Side-chain swaps in an antibody Fv against Tctex1 domain-containing protein 1

The target was Tctex1 domain-containing protein 1 from Trachymyrmex zeteki, possibly a single domain of it: MEPQNPFKIDLVDKIVKSVMNNRLDEIAYDDAEATKLCGDIAAEIRRRVKKLNFDRHKIIVTVTIIEKASQSVETTLGFLWDSERDKYSVFSFEGRTFHAQCSVFGVYYE

The starting Fv, numbered sequentially along each chain, was: VH: EVQLQQSGAELVKPGASVKLSCTASGFTLYNSYIHWVKQRPEQGLEWIGRIEPRSDTIKYDPKFQGKATITADTSSNSAYLQLSSLTSEDTAVYYCSRDKYDPAISYWGQGTLVTVSA VL: DIQMTQSPSSLSASLGGKVTITCKASQDVDFFLAWYQHKPGKGPRLLIHYEDFLRPGIPSRFSGSGSGRDYSFSISNLEPEDIATYYCLQVASPLTFGGGTKLEIK

Predicted structure:
């Protein structure tokens, strides 16, 4: 069964790019503020995506900020899901002193 | 202090070309969309196009394809709008503006008047 | 290409009153809509983006609402400083301004 208003990756991408760039541009990594910053970014993205009212999708937002400290990070997503209905968006941001990533998942439910 | 300083007024003849400049201070153009907007006398605002210097990508309103050329020079922190084959319809104030991916145009230059007169 | 129809083209209103301006898009713009104030001799000023999000420093007497193709902008408790031309802007694909609304205070 096809949802009437399915998860639209291009709209979500626009929101994520907007919030990530606005909150992360020209800042430096600050470990005292990092948790709050991740939470604020995730909350704003959830609020904007909720307004789009995607039919029968649960929305999950993750935000990660990693200080540049001469390390590497690899992230892999593995799924057992309905590839026709379950969608996601990923956005990466590189600051001077940190890397950040946001993932937004639209997980379809009956 | 964030500013977009535009070049001075231009008086040009029909058929000529003109190149307008927009120089940023207080921020780096690299991490913005820079938009150009036209306003003819007693008329509304028309979006011409934008450039994203970071990705070197440019997008135009179809009405301005062939008329307008948008470029940026990150070393001088400047963006440019070139208008070709000028006619009286090109007489207008031209604004450069910054979009910090809001998505909305959030900062505007003071505008540059271009007058096309024989 | 998304067409934006802004109504009315001009308004006259009394100090302390309320005005409402509408924009109708030819396609859904999905809340990717902003409102601007433009006074002669200055660049436009962003008041509202993402349909109803008031920019920092903009008074709460300015408001936006709408969804899909149909959006509204209101100013309550009109002040003399509100004399300006107002524009909507869709930023869904890629950008289109509405035709503008000149506001006068009588």
């Amino acid at each position: 069964m096809e949802p009437q208003n399915p998860f639209k990756i291009d709209l979500v991408d626009k929101i994520v790019k907007s919030v990530m760039n606005n909150r992360l541009d020209e800042i430096a990594y600050d470990d005292a503020e990092a948790t709050k910053l991740c939470g604020d970014i995730a909350a704003e993205i959830r609020r904007r995506v909720k307004k789009l009212n995607f039919d029968r999708h649960k929305i999950i937002v993750t935000v990660t900020i990693i200080e540049k400290a001469s390390q590497s990070v690899e992230t892999t997503l593995g799924f057992l899901w309905d590839s026709e209905r379950d969608k996601y968006s990923v956005f990466s941001f590189e600051g001077r002193t940190f890397h950040a990533q946001c993932s937004v998942f639209g997980v379809y439910y009956e | 202090e964030v500013q977009l300083q535009q070049s001075g007024a231009e008086l040009v003849k029909p058929g000529a070309s003109v190149k307008l400049s927009c120089t940023a201070s207080g921020f780096t153009l690299y991490n913005s969309y820079i938009h150009w907007v036209k306003q003819r006398p007693e008329q509304g605002l028309e979006w011409i196009g934008r450039i994203e210097p970071r990705s070197d990508t440019i997008k135009y309103d179809p009405k301005f394809q062939g008329k307008a050329t948008i470029t940026a020079d990150t070393s001088s922190n400047s963006a440019y709008l070139q208008l070709s084959s000028l006619t009286s319809e090109d007489t207008a104030v031209y604004y450069c503006s910054r979009d910090k991916y809001d998505p909305a145009i959030s900062y505007w230059g003071q505008g540059t008047l271009v007058t096309v007169s024989a | 290409d998304i067409q934006m129809t802004q109504s009315p083209s001009s308004l006259s209103a009394s100090l302390g009153g309320k005005v409402t301006i509408t924009c109708k898009a030819s396609q859904d713009v999905d809340f990717f809509l902003a409102w601007y104030q433009h006074k002669p001799g200055k660049g436009p000023r962003l008041l509202i983006h993402y349909e109803d999000f008031l920019r920092p420093g903009i008074p709460s007497r300015f408001s936006g609402s709408g969804s899909g193709r149909d959006y509204s902008f209101s100013i309550s408790n009109l002040e003399p400083e509100d004399i300006a031309t107002y524009y909507c802007l869709q930023v869904a694909s890629p950008l289109t301004f509405g035709g503008g609304t000149k506001l006068e205070i009588k």

All structures and outcomes here were computed; none came from an experiment.

The first candidate was VL Y50D, in CDR-L2. The tyrosine lay against target R48 and K51, hydrogen-bonded to the R48 backbone and reached K51 through its own backbone. The binder with Y50D was predicted to underperform the starting design, which remained the baseline. Aspartate formed a salt bridge with R48 and kept the backbone bond to K51, and VH P103 came to rest on R48. The ion pair apparently did not repay the loss of the ring's packing.

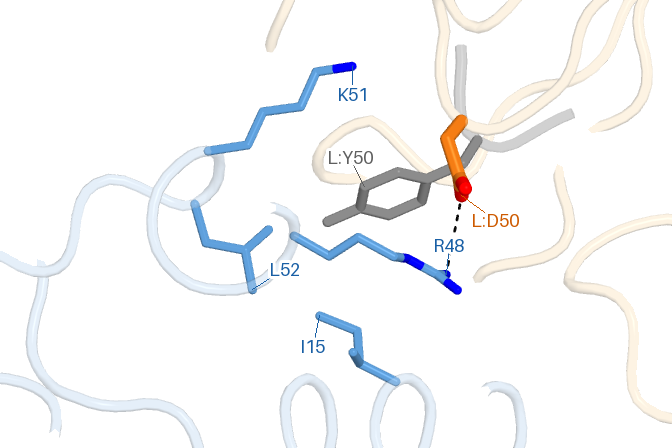
VL Y50D beside target I15, R48, K51 and L52, with the old side chain in gray, the new one in orange and target residues in blue. In every panel, a dashed line is a polar contact in that particular model; the description keeps to bonds found in a majority of the models.

VH Y33W changed a CDR-H1 tyrosine that only grazed target K17. After the swap, the binder likely bound as before, and the baseline stood. Tryptophan made equally little contact. K17 lost its salt bridge with VH E52 and its packing with VH Y101, but was also relieved of the nearby positive charge of VH R54, so these changes may have offset each other.

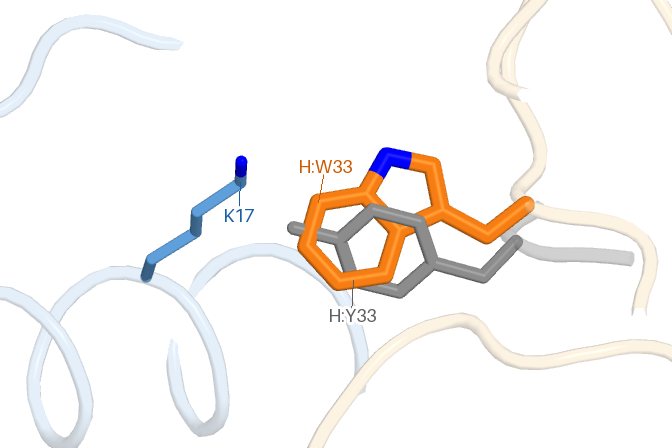
VH Y33W beside target K17.

VL D30L replaced a CDR-L1 aspartate resting on target L11. By the model's reckoning, this variant was a weaker binder than the baseline, and it was dropped. Leucine also packed on L11, while VL F31 lost target L52 and VL Y50 lost its backbone bond to target K51. Pairing two leucines looked reasonable, but may have unsettled the neighboring contacts.

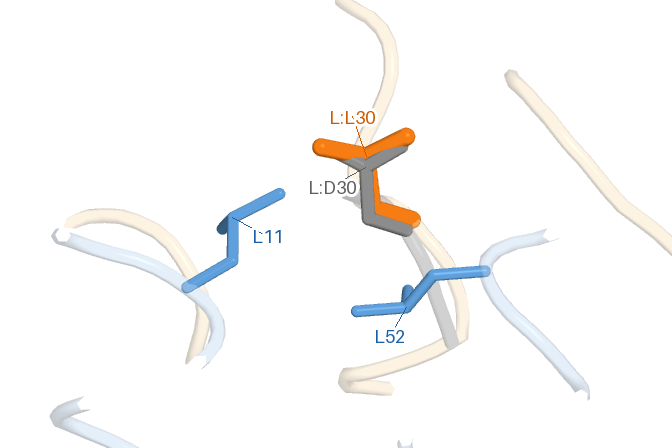
VL D30L beside target L11 and L52.

VL A92Y, in CDR-L3, changed an alanine whose backbone hydrogen-bonded to target K14. Taken on its own, A92Y appeared to favor binding in the prediction, and it entered the baseline. Tyrosine kept that bond and added packing on target L11; farther away, VH T28 gained a backbone bond to target E26. The ring probably covered a hydrophobic spot on the helix that alanine was too short to reach.

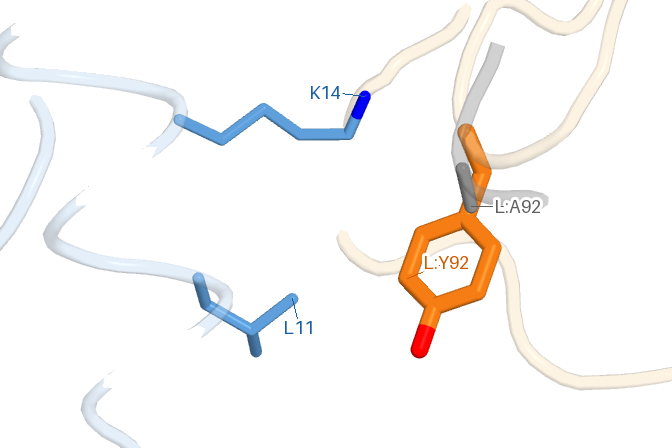
VL A92Y beside target L11 and K14.

Next came VL F53K, at a CDR-L2 phenylalanine that packed on target R48. F53K was expected to weaken binding greatly and was not kept. Lysine formed a salt bridge with target E44 but sat close to the like charge of R47. The packing on R48 disappeared, as did that of VL F32 on target I15. One ion pair on a largely basic helix face seemed a poor substitute for the phenyl ring.

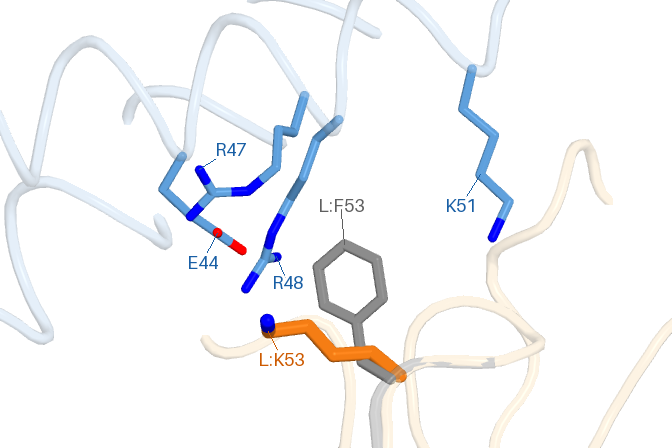
VL F53K beside target E44, R47, R48 and K51.

VL F32Q altered the CDR-L1 ring lying on target K14 and I15. The binder with F32Q was predicted to fall far short of the baseline, so phenylalanine stayed. Glutamine hydrogen-bonded to K14 and packed on it, but did not touch I15. Although some packing appeared elsewhere, VL D30 left target L11, and backbone bonds to target S18 and K51 were lost. A polar amide probably made a poor cover for this partly hydrophobic patch.

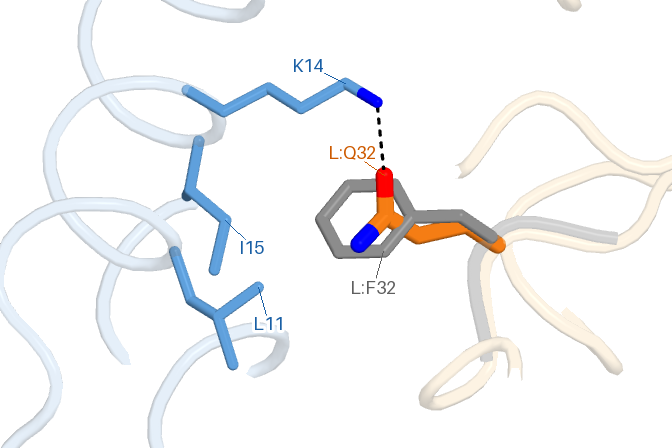
VL F32Q beside target L11, K14 and I15.

VL F53W put a larger ring in place of the phenylalanine on target R48. After F53W, the binder likely bound much more loosely, and the swap was discarded. Tryptophan packed on both E44 and R48, yet the VH D102 salt bridge with R48 went, along with the backbone bonds from VH T28 to target E26 and VH K100 to target N22. Together with the lysine result, this suggested that the site needed phenylalanine's particular size and shape.

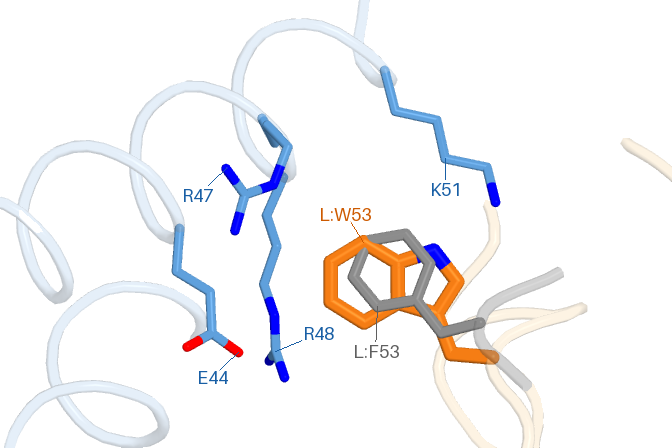
VL F53W beside target E44, R47, R48 and K51.

VL V91Q changed a CDR-L3 valine that met target K14 through a backbone hydrogen bond. In the model, the variant was about as good a binder as the baseline, which was left unchanged. Glutamine made the same bond and nothing more. The side chain probably mattered little because the main chain supplied the contact.

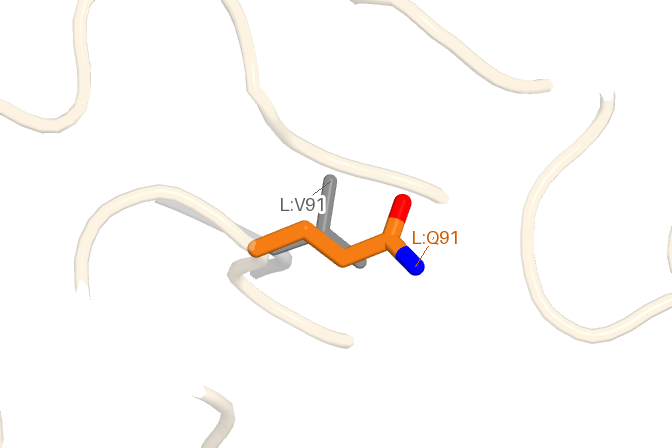
VL V91Q, with no target residue close enough to be drawn.

VL F31D placed an acid in CDR-L1 where phenylalanine packed on target K51 and L52. By itself, F31D appeared to strongly disfavor modelled binding, and it was set aside. The complex could not be placed reliably, so no new contacts could be read from it. Aspartate might have complemented the lysine's charge, but presumably could not replace a ring against the leucine and the lysine's hydrocarbon stem.

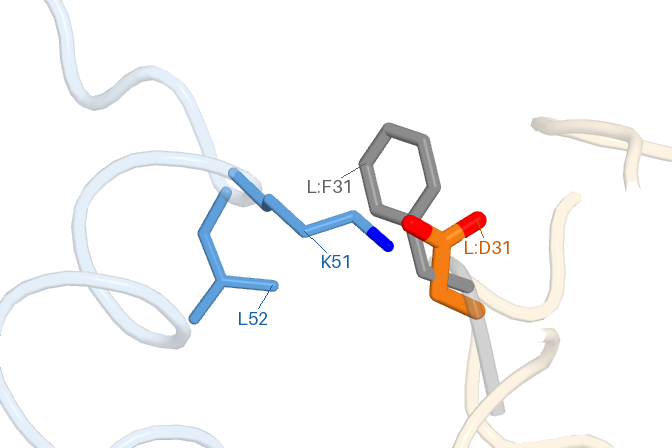
VL F31D beside target K51 and L52.

VH N31W replaced a CDR-H1 asparagine that touched target D25. N31W was expected to improve binding and joined VL A92Y in the baseline. Tryptophan spread over target loop residues D25, E26 and R96 and strand residue F93. VH K100 and Y101 added contacts with target N22 and S18, VH D102 traded its salt bridge with target R48 for a backbone bond, and VL F32 slipped off target I15. The broad indole likely helped by reaching surface that asparagine had left uncovered.

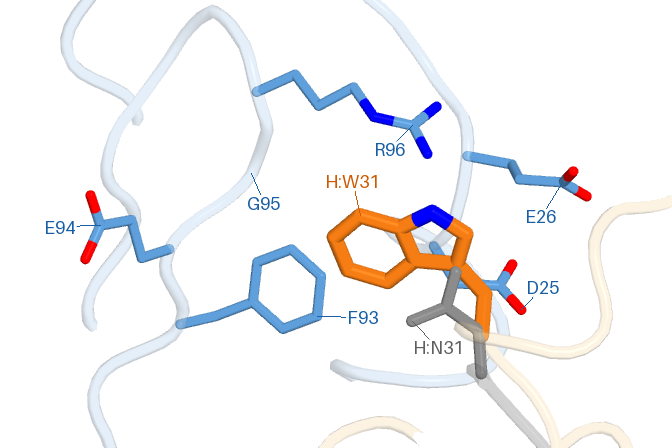
VH N31W beside target D25, E26, F93, E94, G95 and R96.

VH P103H changed a CDR-H3 proline that only brushed target S18 and R48. The binder with P103H was predicted to underperform the baseline by a wide margin, and proline was retained. Histidine found no stable partner. VH R98 gained a salt bridge with target D25, but VH Y101 lost its packing on S18, VH D102 its backbone bond to R48, and VH Y33 its hydrogen bond to target K17. Proline's rigidity may have held the loop in shape for its neighbors.

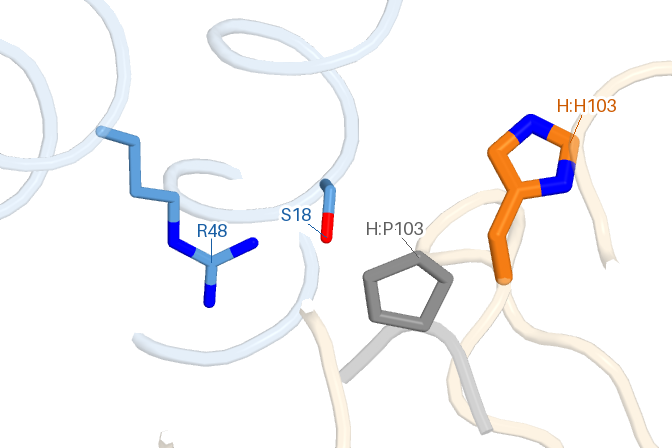
VH P103H beside target S18 and R48.

VH R98S, also in CDR-H3, shortened an arginine that made only marginal contact with target D25. After R98S, the binder likely bound far more loosely, and the baseline held. Serine had no lasting contact, and the Fv shifted on the target. Contacts with target K14 and K17 appeared, but VH T28 lost its bonds to target E26 and VH W31 left D25. Arginine may have oriented the VH loops toward this acidic stretch, a role its sparse contacts understated.

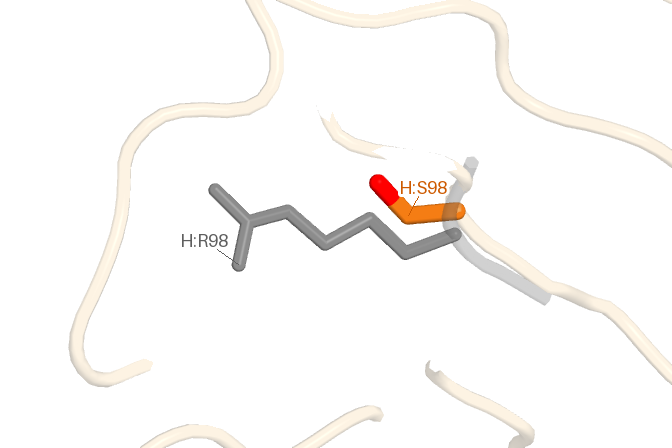
VH R98S, with the old binder laid onto the new pose and no target residue close enough to be drawn.

VL D30Y returned to the aspartate resting on target L11. The model rated this variant a stronger binder than the baseline, and the swap was carried forward. Tyrosine packed on L11, while VL F32 regained target I15, VL V91 bonded to target K14 through its backbone, and VH E52 formed a salt bridge with target K17. Since leucine here had been predicted to weaken an earlier baseline, hydrophobicity alone seemed insufficient. A flat ring may have fitted better, though all three residues touched L11 and the contacts did not settle why.

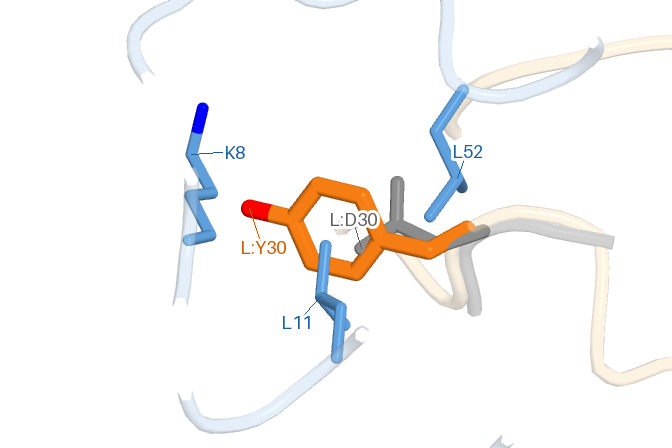
VL D30Y beside target K8, L11 and L52.

VH W31R exchanged the tryptophan then lying on target D25, E26 and F93. Taken on its own, W31R appeared binding-neutral in the prediction, and tryptophan stayed in the baseline. Arginine packed on F93 and hydrogen-bonded to the target E94 backbone, with no salt bridge to the nearby acids. VH CDR-H3 rearranged its contacts with target S18 and N22, and bonds from VH E52 and R54 to target K17 and N21 were lost. Reaching F93, which both large residues did and asparagine did not, may have been what counted.

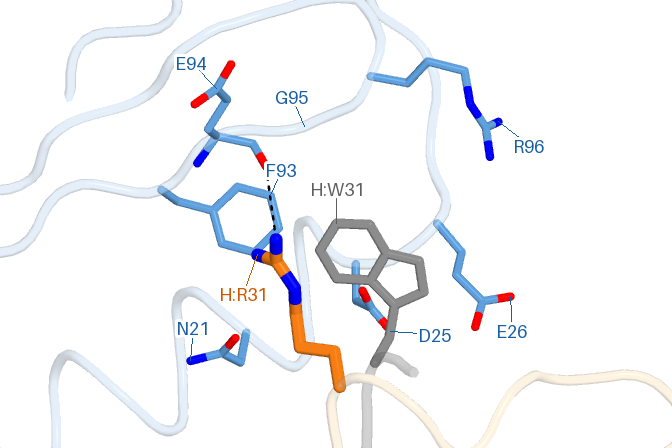
VH W31R beside target N21, D25, E26, F93, E94, G95 and R96.

VL Y50D was then tried on the updated baseline, where tyrosine still packed on and hydrogen-bonded to target R48 and K51. This time it was expected to weaken binding severely, and it was not adopted. Aspartate formed salt bridges with target R47 and R48 and kept some R48 packing and the backbone bond to K51, but lay near acidic E44. VH K100 and D102 lost bonds to target N22, and D102 also lost its bond to R48. In both backgrounds, charge pairing seemed unable to stand in for tyrosine.

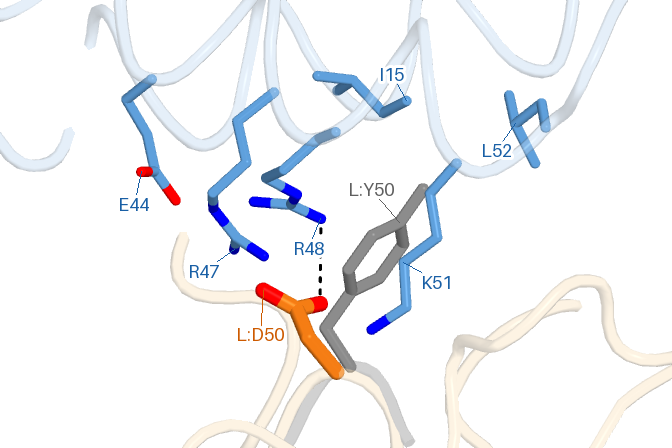
VL Y50D beside target I15, E44, R47, R48, K51 and L52.

The best design combined VL A92Y, VH N31W and VL D30Y. It had a confidently modelled interface and was predicted to bind far better than the start. Its sequence was: VH: EVQLQQSGAELVKPGASVKLSCTASGFTLYWSYIHWVKQRPEQGLEWIGRIEPRSDTIKYDPKFQGKATITADTSSNSAYLQLSSLTSEDTAVYYCSRDKYDPAISYWGQGTLVTVSA VL: DIQMTQSPSSLSASLGGKVTITCKASQDVYFFLAWYQHKPGKGPRLLIHYEDFLRPGIPSRFSGSGSGRDYSFSISNLEPEDIATYYCLQVYSPLTFGGGTKLEIK

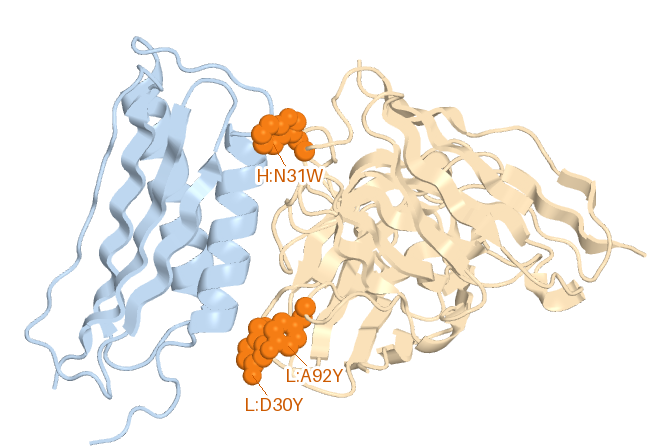
The final complex, with the target in pale blue, the binder in pale orange and side chains that differ from the start as orange spheres.

Overall, the predictions favored aromatic cover on the target's helices: tyrosines at VL 30 and 92 against L11, VL F32 on K14 and I15, and VL F31, Y50 and F53 along R47, R48, K51 and L52. VL E51 and D52 supplied salt bridges to target K51 alongside those rings. On the VH side, they favored a large residue at 31, tryptophan or arginine, reaching target F93. They also favored keeping VH R98 opposite target D25, and VH P103 next to the CDR-H3 stretch that hydrogen-bonded to target S18 and N22. VH 33 and VL 91 each tolerated the one swap tried, without predicted gain.

The predictions argued against trading the VL rings for charged or polar residues, even where a salt bridge or hydrogen bond resulted. They also disfavored leucine at VL 30, tryptophan at VL 53, and treating CDR-H3 residues as expendable because they scarcely touched the target.